# Editing a minibinder against a TIGR01621 family pseudouridine synthase

The target is a TIGR01621 family pseudouridine synthase from Oceanospirillaceae, possibly a single domain of the protein. The site combines one face of a helix with neighboring loops, and the binder is a 63-residue miniprotein.

Target sequence: MSEQANTPLTIVHETSHWLVICKPQGCSMHTEDGVPGLVVTLSEQLGYPVLPVHRLDKVTSGLLLLAKDSQTAARLSDLFARHRIRKYYLAQSQHKPKKKQGWIKGDMVKGRNGSWLLKRSTHNPAITRFVSVYDDNAKRRLFLLMPHTGKTHQLRVALKSLGSPIDGDQRYGGAAADRTYLHAWALQWKDDDGEHSFTAPPPDGNWSSLPAEWENPAPDQLSP

Starting binder: DEVERILEDAIKYAETLLRLYKKSDEIDAEDISLMASAHAVNLVRKLNQAFKRMGIKGELTLN

Backbone model:
């Protein structure tokens, strides 16, 4: 029962200086316990080195941007640090949230056993905007999450704080499921080469249907 | 020449490591760790390539 299949990583788009892949869930960014991390594995698959410019949790699937050279890595990392790249995530939870849309803001501090905690203070806050819809047939809520920061476990902690821990997210109290239901759905940014916009469907799992307006998410997205 | 090109590539990786160090208070620690590790691996790889072509004995490793 090995989940470490030698499956090629899906390339969504590639340029001479960077590429976008769809990371499978369960694939760590870091080399751990002797298993090469995603960056090492992808570099071997491609036959040339790639460099990380942001990261996803091991349990998270979806869009990941990587640089093909150090200068591009520095440029793209700066765009993430300055919040010039819009990120949209999908998540599911069977638990009713305290609120169905809005903002979640707070400092994050490390807790026990690799967990993170959300505080009420806002000296250097994690910032997440979200909307959601309820799937009455599946008895669960689908979230569109728009993080404005990139802190460790940010979205998992944000949804836990709403009372809607992500299904399958054992660390943060999610209901048992076949995976952690968190997926990096869209990446959007502008640079000197133009406008870039990518989506990728979740590679596995049983997901509720997306509302049509989430298929091409926009920065000023409002419910009619 | 080829050795010069290899060493110029190594310099680019080292310059990025210095840049990451200078920005360490501005960027998430886990992001810094991931980026620094990736650049360090490539720096070592380039140095070993240059050593081999120069006839320098020895091999650098990170582990």
């Amino acid at each position: 029962m090995s989940e470490q299949a030698n499956t090629p990583l899906t390339i969504v788009h590639e340029t001479s200086h960077w590429l976008v892949i769809c990371k499978p869930q369960g694939c760590s960014m870091h080399t751990e316990d002797g298993v090469p991390g995603l960056v090492v594995t992808l570099s071997e698959q491609l036959g040339y080195p790639v460099l990380p410019v942001h990261r996803l949790d091991k349990v998270t699937s979806g869009l990941l941007l990587l640089a093909k050279d150090s200068q591009t890595a520095a440029r793209l990392s700066d765009l993430f640090a300055r919040h010039r790249i819009r990120k949209y995530y999908l998540a599911q939870s069977q638990h009713k949230p305290k609120k169905k849309q809005g903002w979640i803001k707070g400092d994050m501090v490390k807790g026990r056993n690799g967990s993170w905690l959300l505080k009420r203070s806002t000296h250097n806050p994690a910032i997440t905007r979200f909307v959601s819809v309820y799937d009455d047939n599946a008895k669960r809520r689908l979230f569109l999450l728009m993080p404005h920061t990139g802190k460790t476990h940010q979205l998992r902690v944000a949804l836990k704080s709403l009372g809607s821990p992500i299904d399958g997210d054992q660390r943060y109290g999610g209901a048992a499921a076949d995976r952690t239901y968190l997926h990096a759905w869209a990446l959007q940014w502008k640079d000197d080469d133009g406008e870039h916009s990518f989506t990728a469907p979740p590679p596995d799992g049983n997901w509720s249907s997306l509302p049509a307006e989430w298929e091409n998410p926009a920065p000023d997205q409002l419910s009619p | 020449d080829e050795v010069e090109r290899i060493l110029e590539d190594a310099i680019k990786y080292a310059e990025t490591l210095l840049r990451l160090y200078k920005k360490s208070d501005e960027i998430d620690a886990e992001d810094i760790s991931l980026m620094a590790s990736a650049h360090a691996v490539n720096l070592v790889r380039k140095l070993n390539q240059a050593f081999k072509r120069m006839g320098i004995k020895g091999e650098l490793t990170l582990n």

At the start, binder helix 1 lies along the target helix bearing S70, A74 and D78, while helix 2 covers target M29, H30, L51 and P52. Binder D28 and D31 form salt bridges with target R55. All structures and binding changes here are a model's predictions, not experimental observations.

## Trial 1: R45W

Binder R45, on helix 2, only grazes target P49. R45W on the target is a probable impairment, by the model's estimate. The variant cannot be placed reliably, so there are no contacts to explain why tryptophan fares poorly in this background.

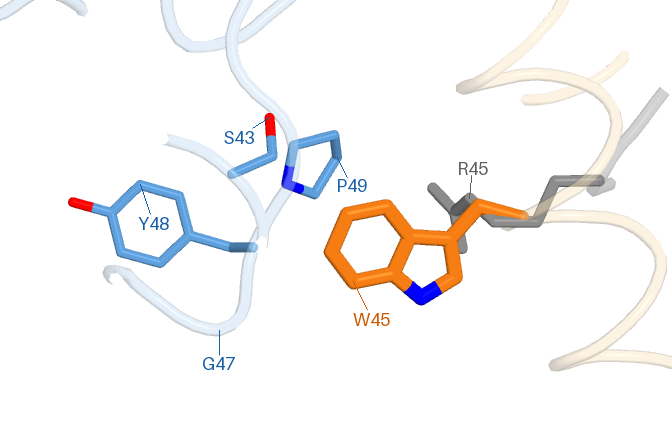
R45W near target Y48 and P49, with the old side chain gray, the new one orange and target residues blue. Each close-up shows one of several predicted models, with close polar atoms joined by dashes; the text follows the consensus of the predictions, so the two can differ.

## Trial 2: R45L

The same arginine, with its light touch on target P49, becomes leucine. Per the model, binding after R45L moves neither up nor down relative to the current lead, still the starting design. Leucine makes no consistent target contact, suggesting that the arginine contributes little.

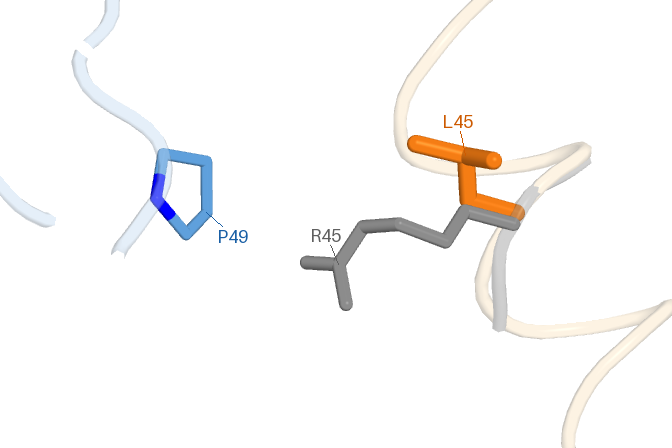
R45L beside target P49.

## Trial 3: D28L and E30Y

Binder D28, in the loop between helices 1 and 2, forms a salt bridge with target R55, and binder E30 rests against that same arginine. The pair of edits leaves the binder's predicted hold looser, with no dependable pose. Removing acidic groups beside a positive charge is a plausible cause, though neither edit is tested alone.

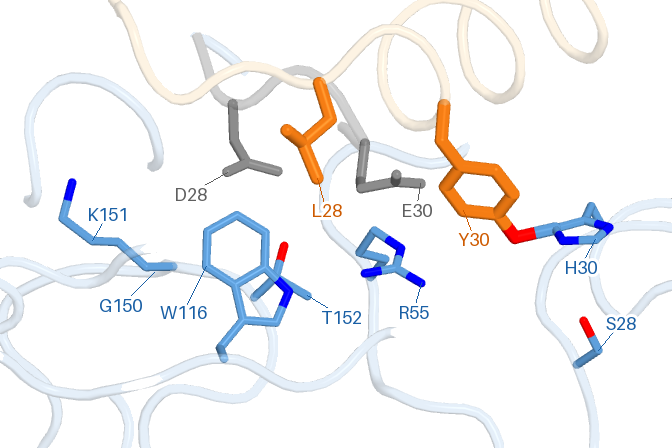
D28L and E30Y near target H30, R55 and T152.

## Trial 4: D31R and R45K

Binder D31 lies against target R55 and pairs with its charge, while binder R45 skims target P49. For the D31R/R45K variant, predicted affinity declines, and the model finds no trustworthy placement. I suspect D31R, which turns an attraction to R55 into a likely repulsion, but the lysine's share cannot be separated out.

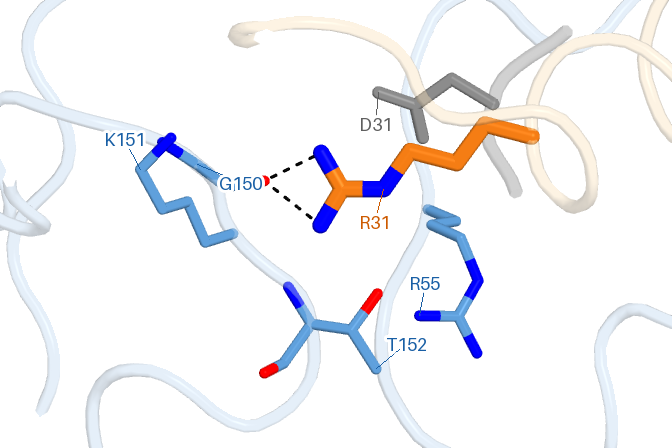
D31R near target R55, K151 and T152.

## Trial 5: Y13H

Binder Y13, on helix 1, sits against target L51 and S70. Y13H is computed to be a probable wash. Histidine keeps both contacts, so a smaller ring seems adequate. Elsewhere, binder T16 and H39 lose their hydrogen bonds to target S70, while binder D28 gains one to the backbone of target T152.

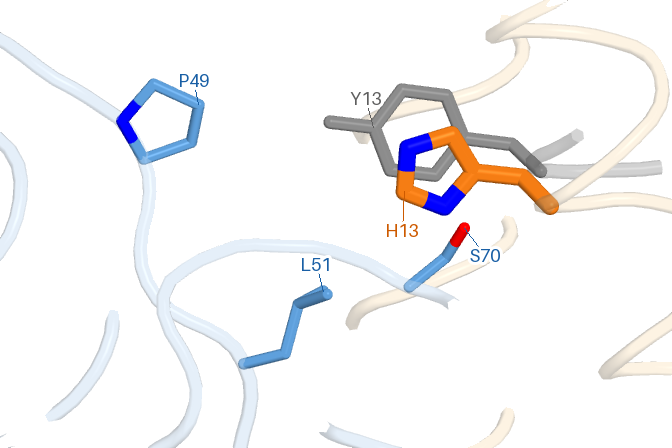
Y13H beside target P49, L51 and S70.

## Trial 6: Y13R and R45N

These edits replace the tyrosine against target L51 and S70 and the arginine brushing target P49. Modelled binding stays level with the current lead. The pose shifts, putting binder R13 against target A73, and binder N45 finds no steady partner.

Binder D25 picks up contacts with target H83, T149 and G150. These may offset the lost hydrogen bonds to target S70 and the lost salt bridge from binder K23 to target D78.

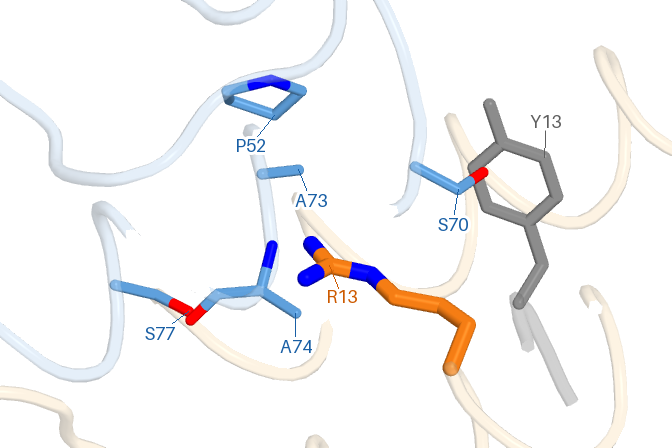
Y13R near target S70, A73 and A74, with the old binder laid onto the new pose.

## Trial 7: D9R

Binder D9, on helix 1, has no consistent contact with the target. D9R leaves the predicted hold tighter, and the variant becomes the current lead.

The arginine itself only brushes target S70, but the pose shifts. Binder Y13 leaves target L51 for A73 and A74, and binder T16 settles against A74, losing its hydrogen bond to S70. The salt bridge from binder K23 to target D78 also goes. The benefit may come from reseating helix 1 on the target's alanines, whose small side chains allow a close approach.

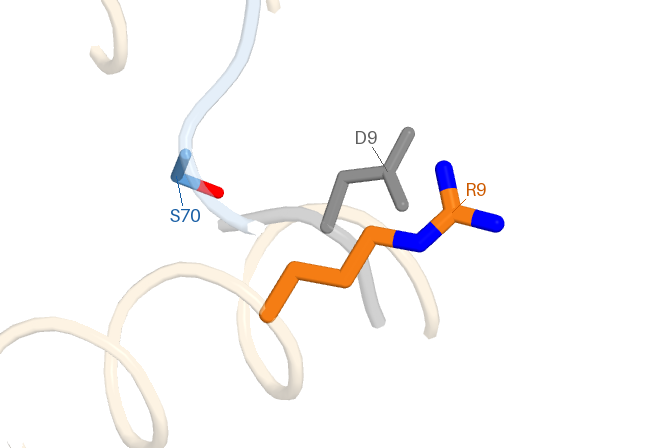
D9R near target S70, with the old binder laid onto the new pose.

## Trial 8: L20I

Binder L20, on helix 1, rests on target S77. For the L20I variant, computed affinity holds steady. Isoleucine reaches both S77 and A81 on the target, and binder D25 adds contacts with target H83, T149 and G150. The extra contacts bring no evident benefit, and either aliphatic shape seems to fit.

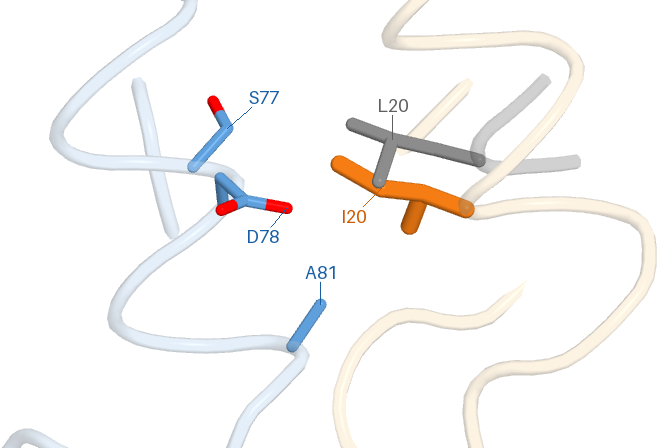
L20I beside target S77, D78 and A81.

## Trial 9: D25G

Binder D25, in the loop, leans on target N124. D25G comes out of the prediction as a probable wash. Glycine makes only a faint contact with target K151, suggesting that the aspartate side chain is dispensable.

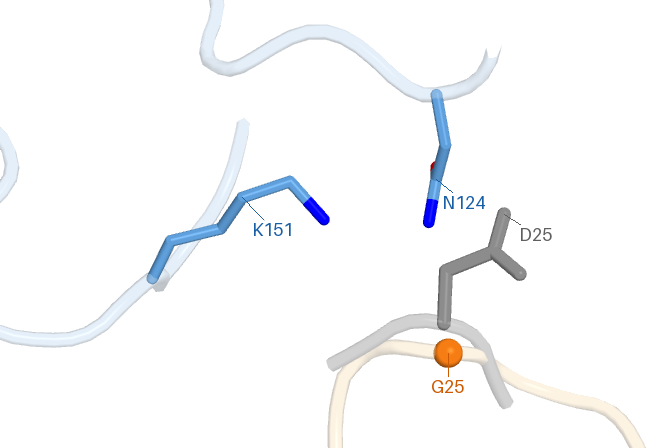
D25G near target N124 and K151.

## Trial 10: R9K and D28T

Binder R9 lightly touches target S70, and binder D28 has its salt bridge with target R55. Per the model, binding after these edits moves neither up nor down. The lysine grazes target S70 and Q71, and the threonine grazes target T152. Binder E30 also loses contact with R55.

Binder D25 gains a hydrogen bond to target N124 and a salt bridge with target K151, which may compensate. In this combination, at least, the D28 bridge is expendable.

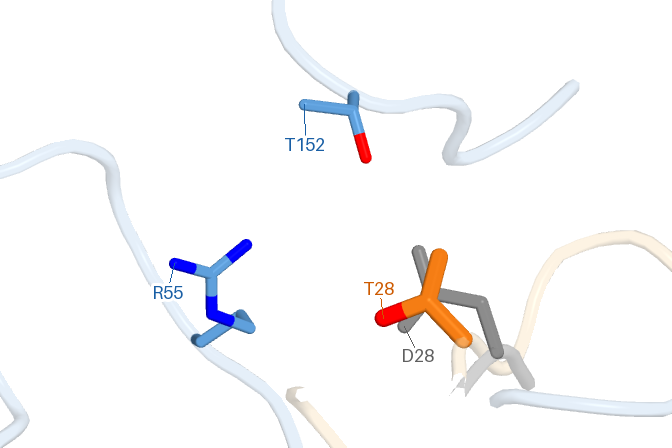
D28T near target R55 and T152.

## Trial 11: L34K

Binder L34, on helix 2, nestles among target M29, H30, P52 and R55. L34K leaves the predicted hold far looser, and no reliable pose emerges. Lysine would bring a positive charge into a partly nonpolar patch beside R55, so both the cost of burying it and charge repulsion probably work against it.

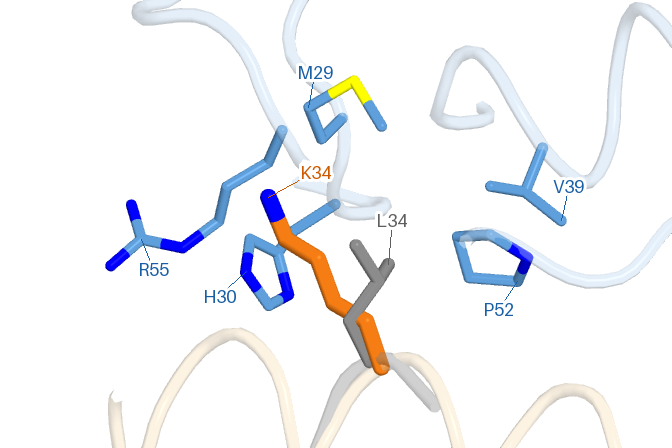
L34K among target M29, H30, P52 and R55, with the variant laid onto the earlier design's pose.

## Trial 12: S24A

Binder S24, in the loop, has only a glancing contact with target A81. For the S24A variant, predicted affinity declines sharply, and the model cannot settle on a placement. So slight a contact does not explain this. The serine hydroxyl might help shape the binder's own loop, but that is a guess.

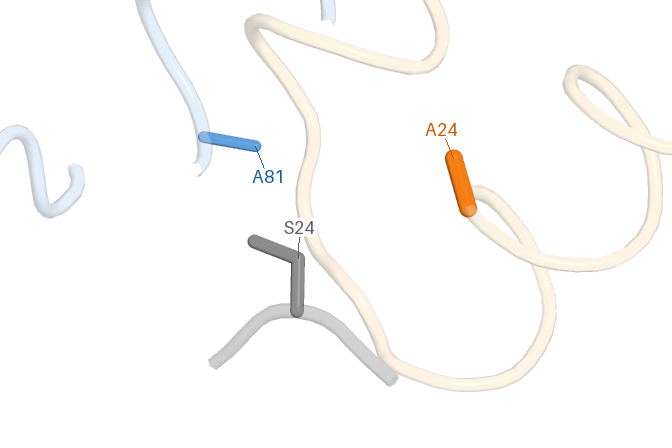
S24A near target A81, with the variant laid onto the earlier design's pose.

## Trial 13: I27Y

Binder I27, also in the loop, has no steady partner on the target. I27Y is a probable improvement in the model, and a large one, so it joins D9R in the current lead.

The tyrosine lies against target S77, F80 and A81 and hydrogen-bonds to the backbone of target V53 and S77. Its ring likely fills space that isoleucine leaves unused, while its hydroxyl satisfies nearby polar groups. Binder M35 also moves its contact from target V53 to P52.

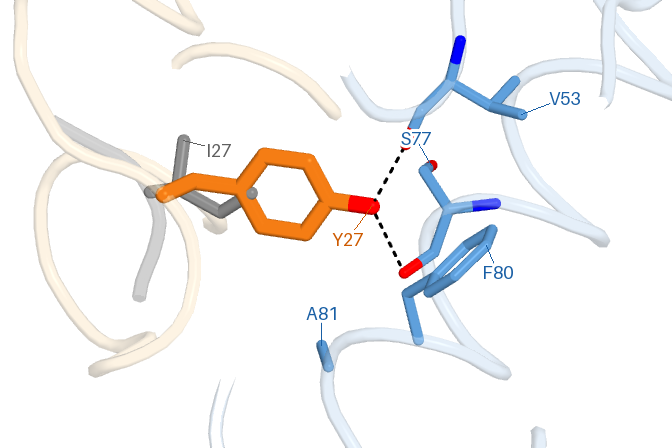
I27Y among target V53, S77, F80 and A81.

## Trial 14: E26D

Binder E26, in the loop, contacts target A81, H83 and T149 and hydrogen-bonds to the backbone of target G150. Modelled binding after E26D stays where the current lead has it. The shorter aspartate loses A81 but keeps T149 and the G150 bond, and it hydrogen-bonds to H83. Either acid seems able to serve this polar spot.

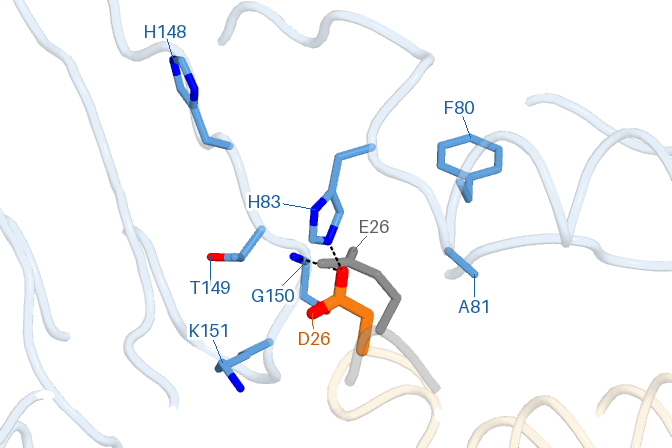
E26D near target A81, H83, T149 and G150.

## Trial 15: T16Y

Binder T16, on helix 1, sits against target A74. T16Y leaves the predicted hold as it was. Tyrosine covers target A74 and S77 and hydrogen-bonds to the backbone of target A74 and D78. However, the salt bridge between binder R19 and D78 disappears, which may cancel the gain.

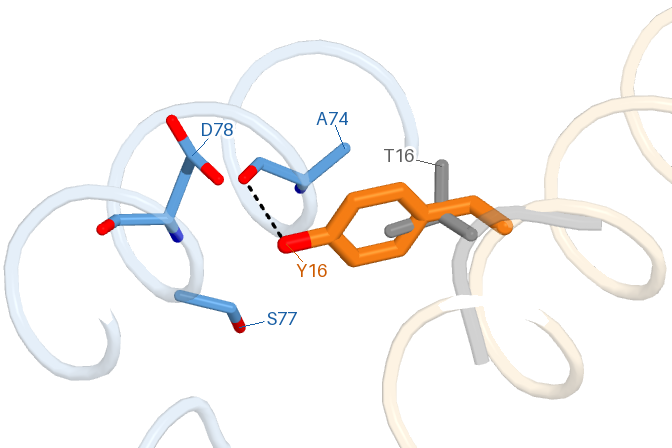
T16Y beside target A74, S77 and D78.

## Trial 16: N42H and R45W

On helix 2, binder N42 lies against target P49 and L51, and binder R45 now rests on P49 as well. For the N42H/R45W variant, predicted affinity improves, and both edits enter the current lead.

Histidine keeps the asparagine's contacts and adds a hydrogen bond to the backbone of target K68. Tryptophan lies against target Y48 and P49, whose rings suit a flat aromatic partner. Binder R9 also gains contact and a hydrogen bond with target Q71.

R45W alone fared worse in the starting design, so its effect may depend on the histidine or on the intervening edits. Neither edit can take the credit by itself.

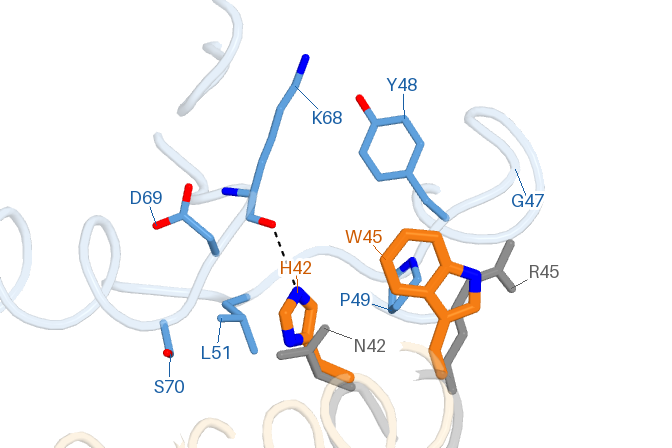
N42H and R45W near target Y48, P49, L51 and K68.

## Trial 17: Y13L and Y27N

Binder Y13 covers target S70, A73 and A74. Binder Y27 sits against target S77, F80 and A81, with hydrogen bonds to the backbone of target V53 and S77. Together, the edits are computed to be a probable impairment, and the current lead stands.

Leucine keeps the contacts at position 13 and adds target L51. The asparagine instead turns to target W116, K151 and T152, hydrogen-bonding with T152. Binder E26 leaves target A81, H83 and T149 for K110 and W116. Losing the Y27 anchor is the likelier cause, though the edits are not tested separately.

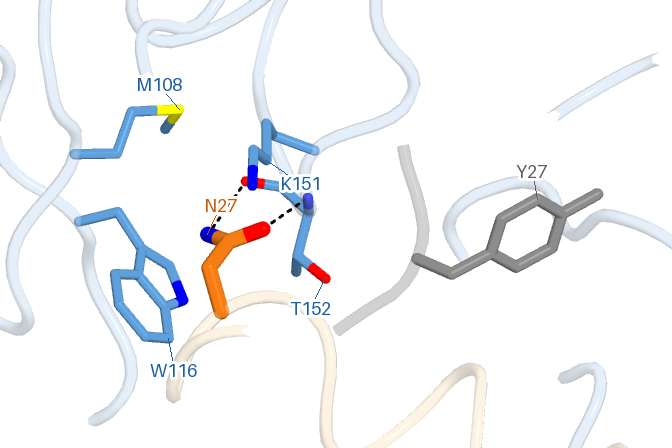
Y27N near target W116, K151 and T152, with the old binder laid onto the new pose.

## The final design

The best design overall comes from trial 16 and carries D9R, I27Y, N42H and R45W. Its predicted binding is far better than that of the start, and the model is confident in the interface.

Final binder: DEVERILERAIKYAETLLRLYKKSDEYDAEDISLMASAHAVHLVWKLNQAFKRMGIKGELTLN

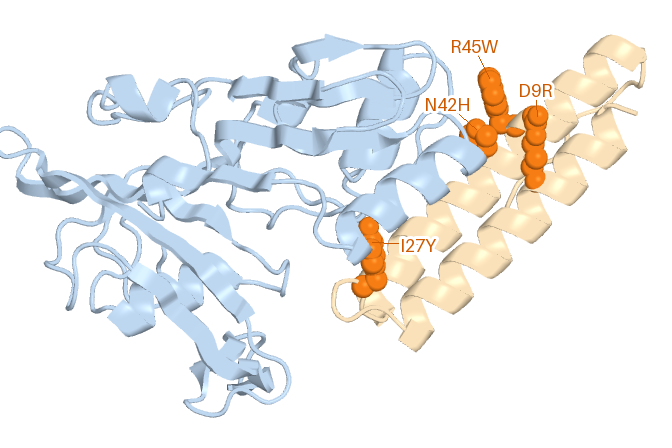
The final complex, with the target pale blue, the binder pale orange and the side chains that differ from the start as orange spheres.

## What this target wants from a binder

The predictions favor two anchors: tyrosine at binder position 27, reaching target F80 and nearby backbone groups, and leucine at 34, among target M29, H30, P52 and R55. They also favor acidic side chains around R55, supplied by binder D28, E30 and D31, although D28 can be replaced in at least one setting.

Farther along helix 2, the model prefers H42 and W45 as a pair over target Y48, P49 and L51. On helix 1, it prefers arginine to aspartate at 9, with binder Y13 and T16 seated on the target's alanines. Binder positions 13, 16, 20, 25 and 26 tolerate some substitution, with no predicted gain even where contacts are added.

The changes the predictions disfavor are lysine at binder position 34, alanine in place of S24, and combinations that strip both D28 and E30, reverse the charge of D31 or give up Y27.